A phenylalanine in a loop, next to a leucine, marked one end of the binding site on the target, a WGR domain-containing protein from Methylococcaceae (the sequence may represent one domain of it). The binder was a 122-residue nanobody, numbered here sequentially along the chain. All structures and changes in binding were predicted by computation, and none was measured.

Target sequence: MLTPVAYLEARDPARNIHRAYSIAYGQDLFGNWIVETTYGRIGAKGRTIVTIVGNEDEALKYVQKSLKRRQTAPKRIGVGYENRQS

Starting nanobody: QVQLVESGGGLVQPGGSLRLSCAASGFFPFIDDMGWYRQAPGKQRELVARFYGEGDTEYADSVKGRFTISGDNAKNTVYLQMNSLKPEDTAVYYCNAVYYRLGFGPTKYEYWGQGTQVTVSS

Predicted starting complex, target first:
């Protein structure tokens, strides 16, 4: 069962930036660890990537790295990602 | 795509036992839960047992105490041990697997096996 971690949006209408990002991790029925990431335009279906990882530690490291990369978005794309899930 | 390969069906006398297996193979995404359904001629398909992980199982009332569902993580396989079989257990047994993709909104993916015949007859 996947545990959602974050849903983030980056919006800059003046630059036509409307990006969404989500990340979750967990184990399947047989104990395999995965990270699920989805990205794309806000309101669109997006692209989902599922990554197999070796254990929970590796899943959390992958999650932390991915979220840290979203924190650097202001310097890379001129707008930050903000959490939209409560 | 997940492929579900069922085995272990057959003909057995009342009071006998069978063990059904359902192996998940092919392009194997991550499965959240698996179970068995059955359909007898002229009847609706009904839940028999469902496995959500070790210690987390669901059974139809008609099979409680006689059937046991279990998993083997190393083989990506779920088993249905059927004991004290009765003529009323005669049906085609179908393996079912569910995967929930979260994405930007939850989507349920559901997979079915081809079915295996179980016949309980004197």
């Amino acid at each position: 069962m996947l545990t959602p971690v974050a849903y983030l949006e980056a919006r800059d209408p003046a630059r036509n930036i409307h990006r969404a990002y989500s990340i979750a991790y967990g184990q399947d029925l047989f104990g395999n660890w995965i990270v699920e990431t989805t990205y794309g335009r806000i309101g669109a279906k997006g692209r989902t990537i599922v990554t197999i990882v070796g254990n929970e530690d590796e899943a959390l490291k992958y999650v932390q790295k991915s979220l840290k990369r979203r924190q650097t978005a202001p310097k890379r794309i001129g707008v930050g990602y903000e959490n939209r899930q409560s | 795509q997940v492929q579900l390969v069922e085995s272990g069906g057959g003909l057995v006398q009342p009071g006998g036992s069978l063990r059904l297996s359902c192996a998940a193979s092919g392009f194997f995404p991550f499965i959240d839960d698996m179970g068995w359904y059955r359909q007898a001629p002229g009847k609706q398909r009904e839940l028999v047992a469902r496995f959500y992980g070790e210690g987390d199982t669901e059974y139809a009332d008609s099979v409680k105490g006689r059937f046991t569902i279990s998993g083997d993580n190393a083989k990506n396989t779920v088993y249905l041990q059927m004991n004290s079989l009765k003529p009323e257990d005669t049906a085609v047994y179908y393996c079912n697997a569910v995967y929930y993709r979260l994405g930007f909104g939850p989507t349920k993916y559901e997979y079915w096996g081809q079915g295996t015949q179980v016949t309980v007859s004197s």

In the starting model, nanobody CDR1 and nearby framework residues gathered around target L29 and F30, while CDR3 lay across the strands bearing target S22, E36 and T38. Each design was made from, and compared with, the best design up to that point, termed the reference. Substitutions always refer to the nanobody.

Design 1 was F30G+F104W. Nanobody F30 in CDR1 had packed against target D28, N32, I34, V50 and I52, and F104 in CDR3 against target Y7, A20, Y21, S22, T38, Y39, K45 and G46. Our model suggested that the pair greatly hindered recognition of the target. No reliable complex was obtained, and the effects of removing one ring and enlarging the other could not be separated.

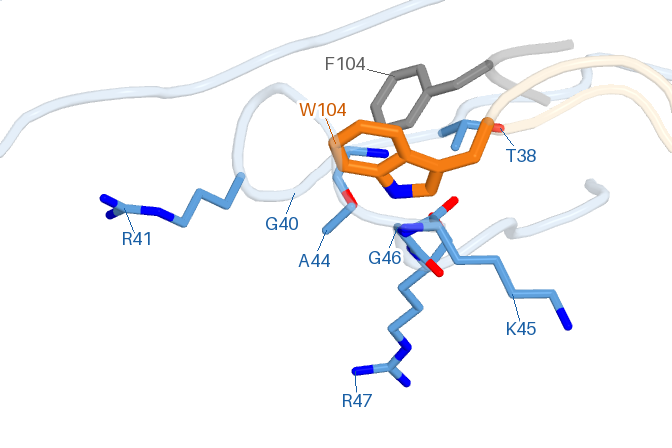
F104W overlaid on the earlier pose near target T38, Y39 and K45, with the old side chain gray, the new one orange and target residues blue. The close-ups each come from a single predicted structure, whose polar contacts are dashed; a bond that most other predictions lack is treated as absent in the text.

Design 2 carried F104H alone, changing the ring that lay between the target strands and the K45 loop. Here, predicted binding became much worse. The nanobody had no dependable pose, suggesting that the smaller, more polar imidazole was a poor replacement for a phenyl ring on this surface.

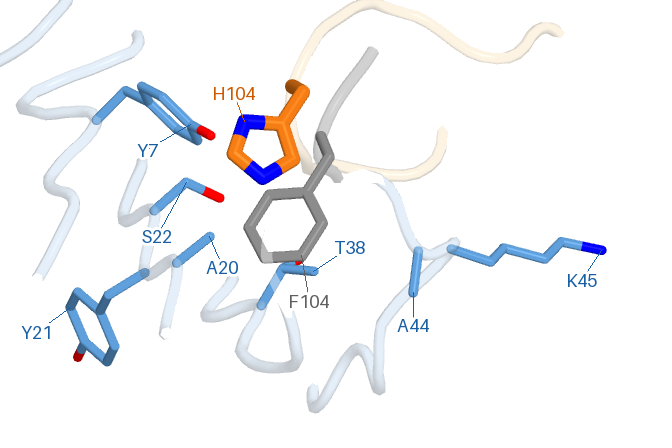
F104H overlaid on the earlier pose near target Y7, A20, S22 and T38.

Design 3 combined F30G+G53V+G105R. Nanobody F30 had covered the patch around target I34, G53 in CDR2 had grazed target L29, and G105 in CDR3 had made no persistent contact. Binding after these substitutions was predicted to improve. V53 packed against target D28 and L29, G30 only brushed target D28 and I34, and R105 brushed target G43. Nanobody Y100 and L102 also gained packing on target M1. Added nonpolar cover for target L29 may have helped, although no substitution was isolated. This design became the reference.

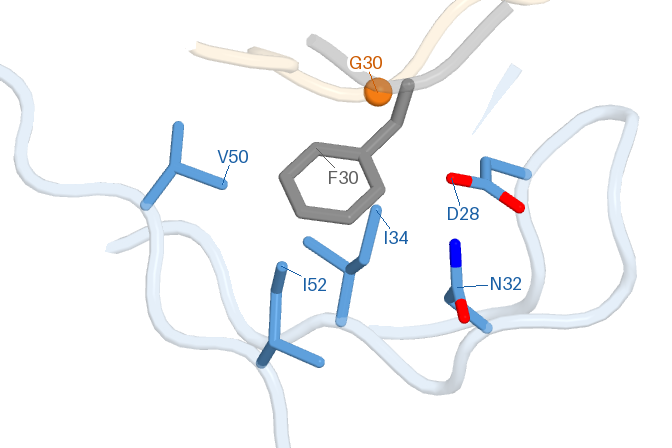
F30G with target D28, N32, I34, V50 and I52.

Design 4 introduced P29I+D32I into CDR1, where P29 had lightly touched target V50 and D32 had hydrogen-bonded to the backbone of target M1. The model indicated that recognition was severely impaired. No credible pose emerged. Either bulky, β-branched isoleucine might have disturbed the shape of the loop.

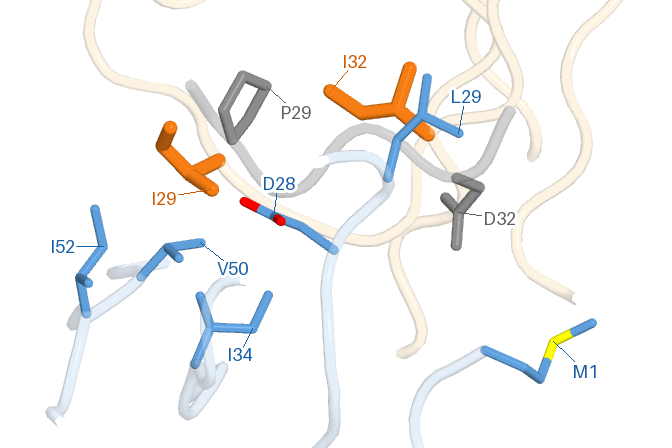
P29I+D32I with target M1, L29, I34 and V50.

Design 5 carried only P29A, at the proline bordering target V50. In this case, computed binding stayed about where it was. A29 packed on target I52, and nanobody F28 gained contact with target F30. The proline ring thus seemed dispensable, but the new contacts brought no clear benefit, and the reference was kept.

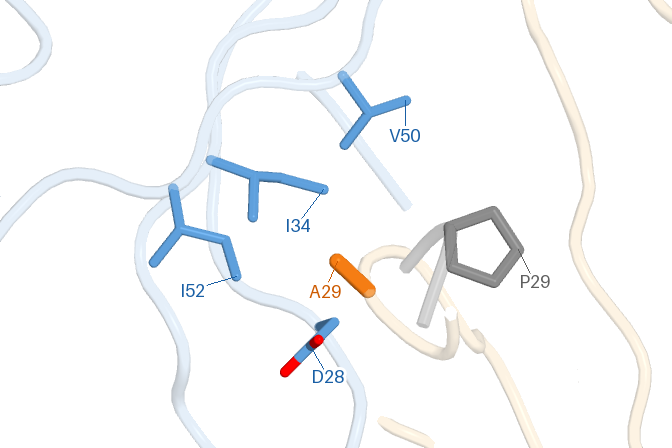
P29A with target I34, V50 and I52.

Design 6 was F28L+L102I. F28 in CDR1 had no stable contact in the reference, whereas L102 in CDR3 packed on target M1, L2 and P4 and bonded through its backbone to target E36. Predicted binding afterwards was essentially unchanged. L28 remained off the target, and nanobody F104 gained packing on target G40. I102 kept the backbone bond and packed on target M1, A24 and E36, apparently exchanging one set of contacts for a comparable one. Neither substitution was retained.

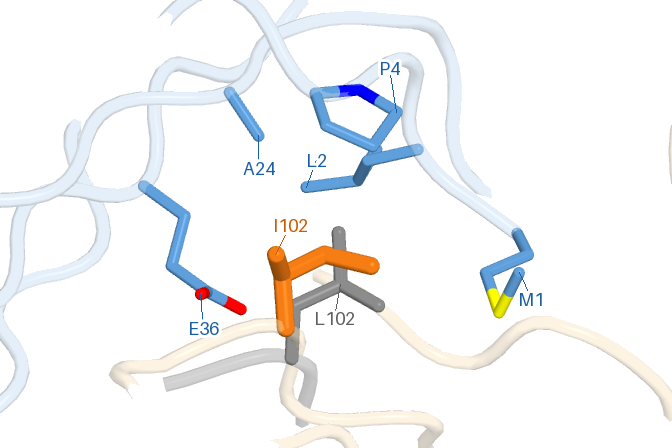
L102I with target M1, L2, P4, A24 and E36.

Design 7 combined F28Y+Y99P+R101Y. F28 had no lasting contact, while in CDR3 Y99 had hydrogen-bonded to target E36 and R101 had packed on target T48. Our model suggested that these substitutions strongly hindered recognition. The complex could not be placed with confidence. Proline removed the hydroxyl that could bond to target E36 and may have distorted CDR3, but the other changes could also have contributed.

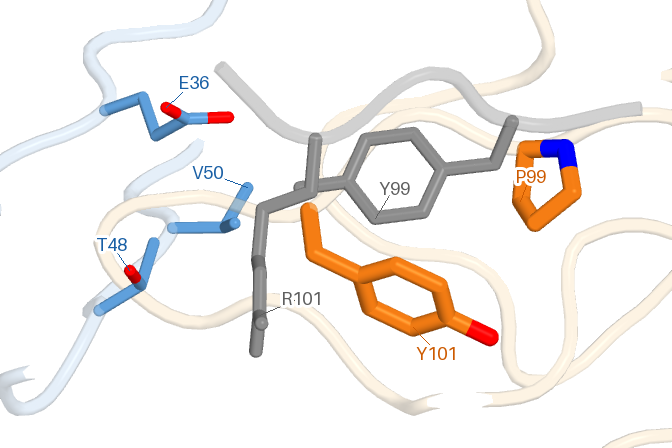
Y99P+R101Y overlaid on the earlier pose near target E36, T48 and V50.

Design 8 was P29R+I31R+L102A. P29 had skirted target V50, I31 in CDR1 had packed on target L29 and shared a backbone hydrogen bond with it, and L102 had covered target M1, L2 and P4. With this set, modelled binding became far worse. R29 lay on target I34, V50 and I52, R31 packed on target F30 instead of L29, and nanobody R101 gained contact with target E36. The backbone bonds at positions 31 and 102 survived, but A102 lost the leucine's packing. Lost hydrophobic contact and charges placed on nonpolar surface were both plausible causes.

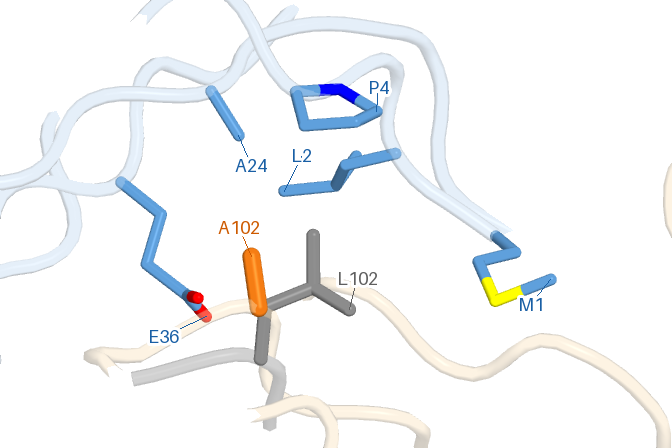
L102A with target M1, L2, P4 and E36.

Design 9 altered the CDR3 tip with L102V+G103K+F104T. L102 had packed on the target's N-terminal residues, the G103 backbone had bonded to target S22 and E36, and F104 had lain between target Y7 and K45. Binding after this change was predicted to fall sharply. No trustworthy pose was found. Shrinking both hydrophobic side chains while adding a lysine at a closely held glycine probably spoiled the fit.

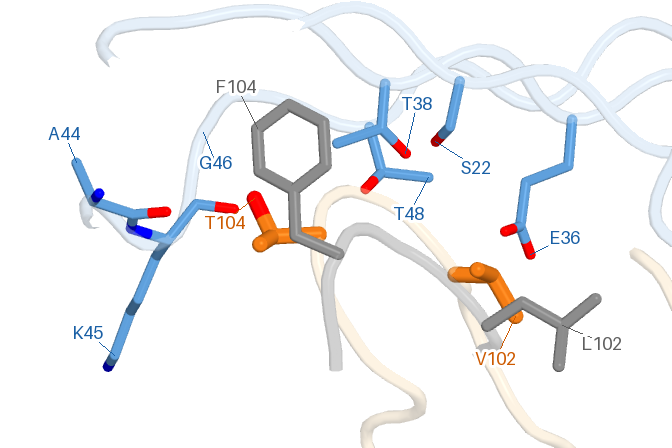
L102V+F104T overlaid on the earlier pose near target S22, E36, T38 and K45.

Design 10 paired Y99L+F104W, replacing the tyrosine bonded to target E36 and the ring beside target T38. The model suggested that the pair hindered recognition. L99 made no steady contact. W104 kept the phenylalanine's contacts, added target G40 and hydrogen-bonded to the backbone of target A44 and K45. Nanobody R101 moved from target T48 to V50, on which P29 also packed. Loss of the Y99 bond may have been responsible, but tryptophan could not be cleared, having also been present in design 1.

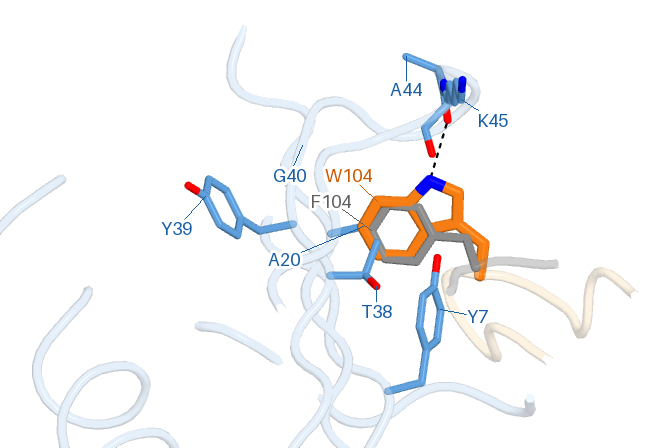
F104W with target Y7, T38, G40, A44 and K45.

Design 11 introduced D32I+D33Y+M34Y into CDR1. D32 had bonded to the target M1 backbone, D33 had grazed target L29, and M34 had packed on target L29 and F30. For this combination, predicted binding was much worse. No reliable pose resulted, perhaps because the larger side chains crowded the space for the target loop. D32I was shared with design 4 but was never examined alone.

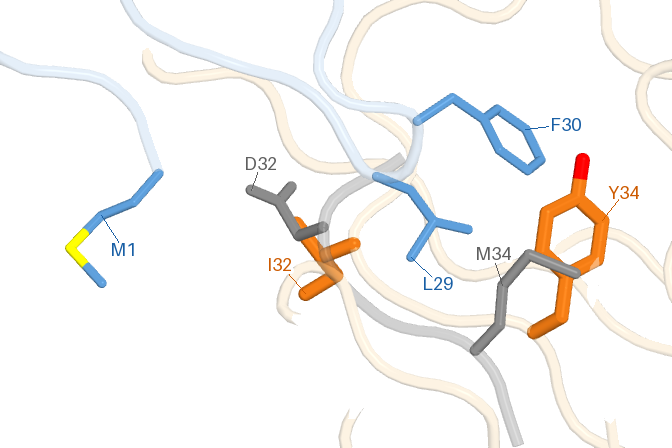
D32I+M34Y with target M1, L29 and F30.

Design 12 was P29A+D32S, at the proline near target V50 and the aspartate bonded to target M1. Computed binding after these substitutions was improved. A29 again packed on target I52 and nanobody F28 on target F30, while F104 added target G40. S32 gave up the M1 bond and only brushed target L29. Since P29A alone had been neutral, the gain appeared to depend on D32S, at least alongside alanine. A small, uncharged residue may have suited the loop better, although the contacts did not show why. This design became the reference.

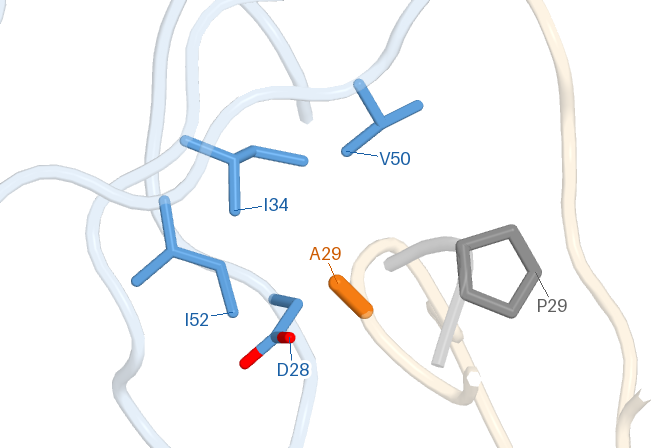
P29A with target D28, I34, V50 and I52.

Design 13 carried Y100R, at a CDR3 position that made only glancing contact with target E36 in the reference. Our model suggested that it enhanced recognition. R100 likewise barely reached E36, but new hydrogen bonds joined nanobody E54 to the target M1 backbone and nanobody R101 to the target K45 backbone. The benefit might have come from a positive charge near the acidic E36 or from a small rearrangement of the loops. The substitution was carried into the new reference.

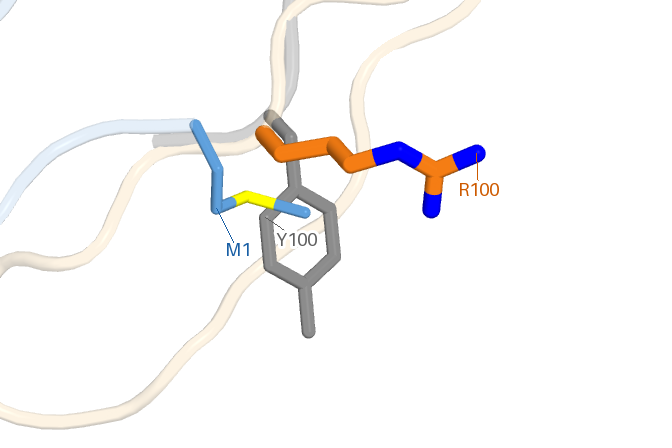
Y100R with target M1.

Design 14 was G30K+F104A. The G30 backbone had hydrogen-bonded to target D28, and F104 had packed broadly from target Y7 to the K45 loop. Here, predicted binding deteriorated greatly. No convincing pose was obtained. Removal of the ring was the likelier cause, in line with F104H, although the lysine could have contributed.

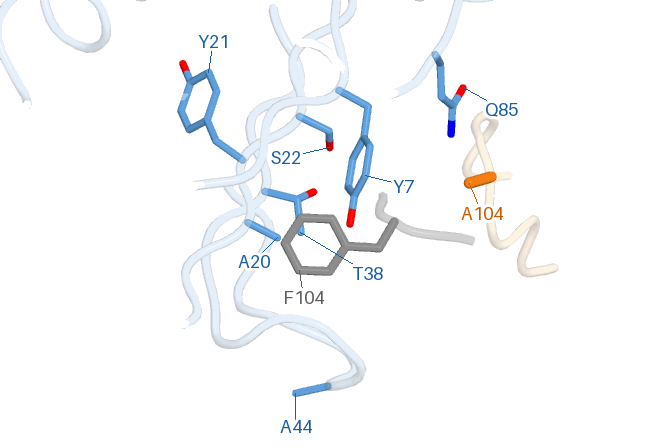
F104A overlaid on the earlier pose near target Y7, A20, S22 and T38.

Design 15 combined A29G+Y109Q. A29 had packed on target I52, and Y109 in CDR3 had lightly touched target K45. Binding after this pair was predicted to be reduced. G29 only skimmed target D28, V50 and I52, and Q109 made no stable contact. The hydrogen bonds from nanobody E54 to target M1, and from nanobody R101 to target K45 and T48, were lost. A more flexible CDR1 or a less well supported CDR3 could have accounted for the decline.

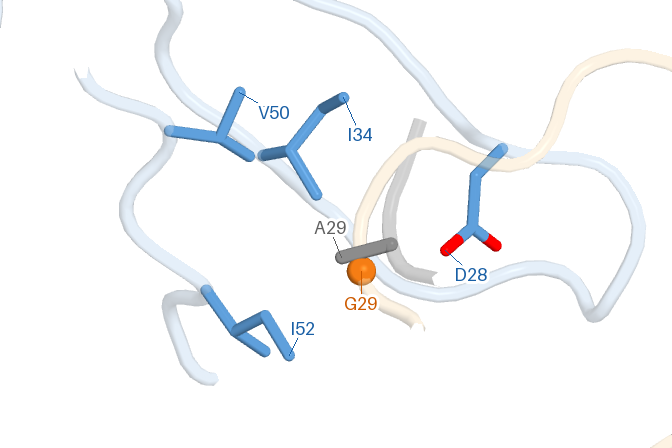
A29G with target D28, V50 and I52.

Design 16 carried E54G in CDR2, where the glutamate had packed on target M1 and bonded to its backbone. The model suggested that recognition was largely unaffected. G54 had no persistent contact, implying that the interaction with the target's N-terminus contributed little. The reference was kept.

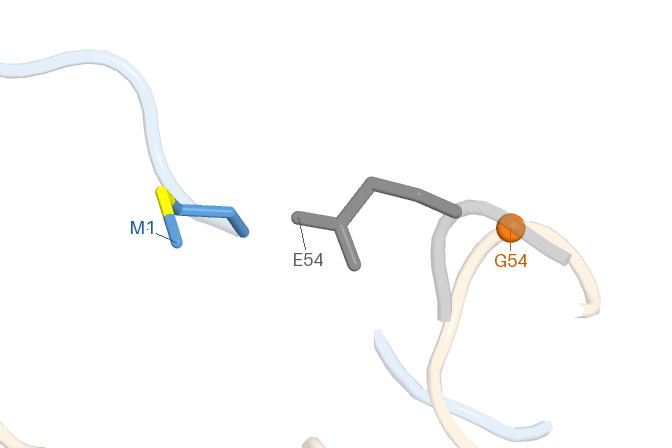
E54G with target M1.

The best design overall was design 13, which carried P29A+F30G+D32S+G53V+Y100R+G105R. It had a confidently modelled interface and was predicted to bind far better than the starting nanobody.

Final nanobody: QVQLVESGGGLVQPGGSLRLSCAASGFFAGISDMGWYRQAPGKQRELVARFYVEGDTEYADSVKGRFTISGDNAKNTVYLQMNSLKPEDTAVYYCNAVYRRLGFRPTKYEYWGQGTQVTVSS

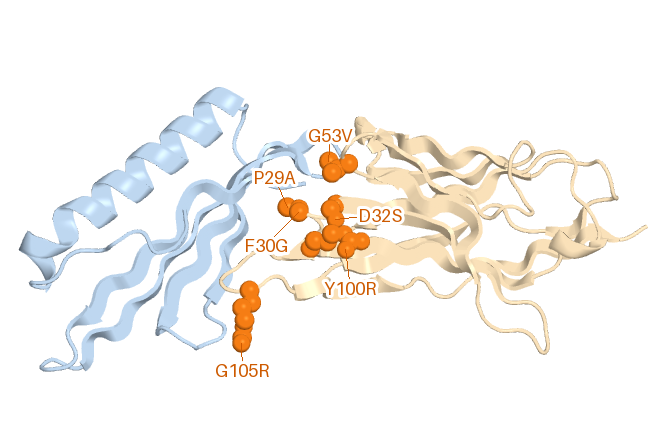
The whole final complex, with the target pale blue, the nanobody pale orange and side chains that differ from the start shown as orange spheres.

Taken together, the predictions favored a binder that held two regions of this target. On the strands, they favored phenylalanine at nanobody position 104, against target Y7, A20, S22, T38 and the K45 loop; every design replacing it fared worse, though only histidine was tried alone. Nearby, the best models had leucine or isoleucine at 102 and glycine at 103, with their backbones bonded to target E36 and, for 103, S22. Y99 supplied a further hydrogen bond to target E36, R101 reached target K45 and T48, and arginine was preferred to tyrosine at 100.

At the target L29–F30 loop, the predictions favored nonpolar cover from nanobody I31, M34, F51 and V53, with framework A24, N73 and N76 around target F30. Small residues at nanobody positions 29, 30 and 32 suited the best design, whereas hydrogen bonds to target M1 appeared dispensable. The changes to avoid, judged mostly from combined substitutions, were bulky or positively charged replacements along CDR1, loss of Y99, and smaller or polar side chains at positions 102 and 104.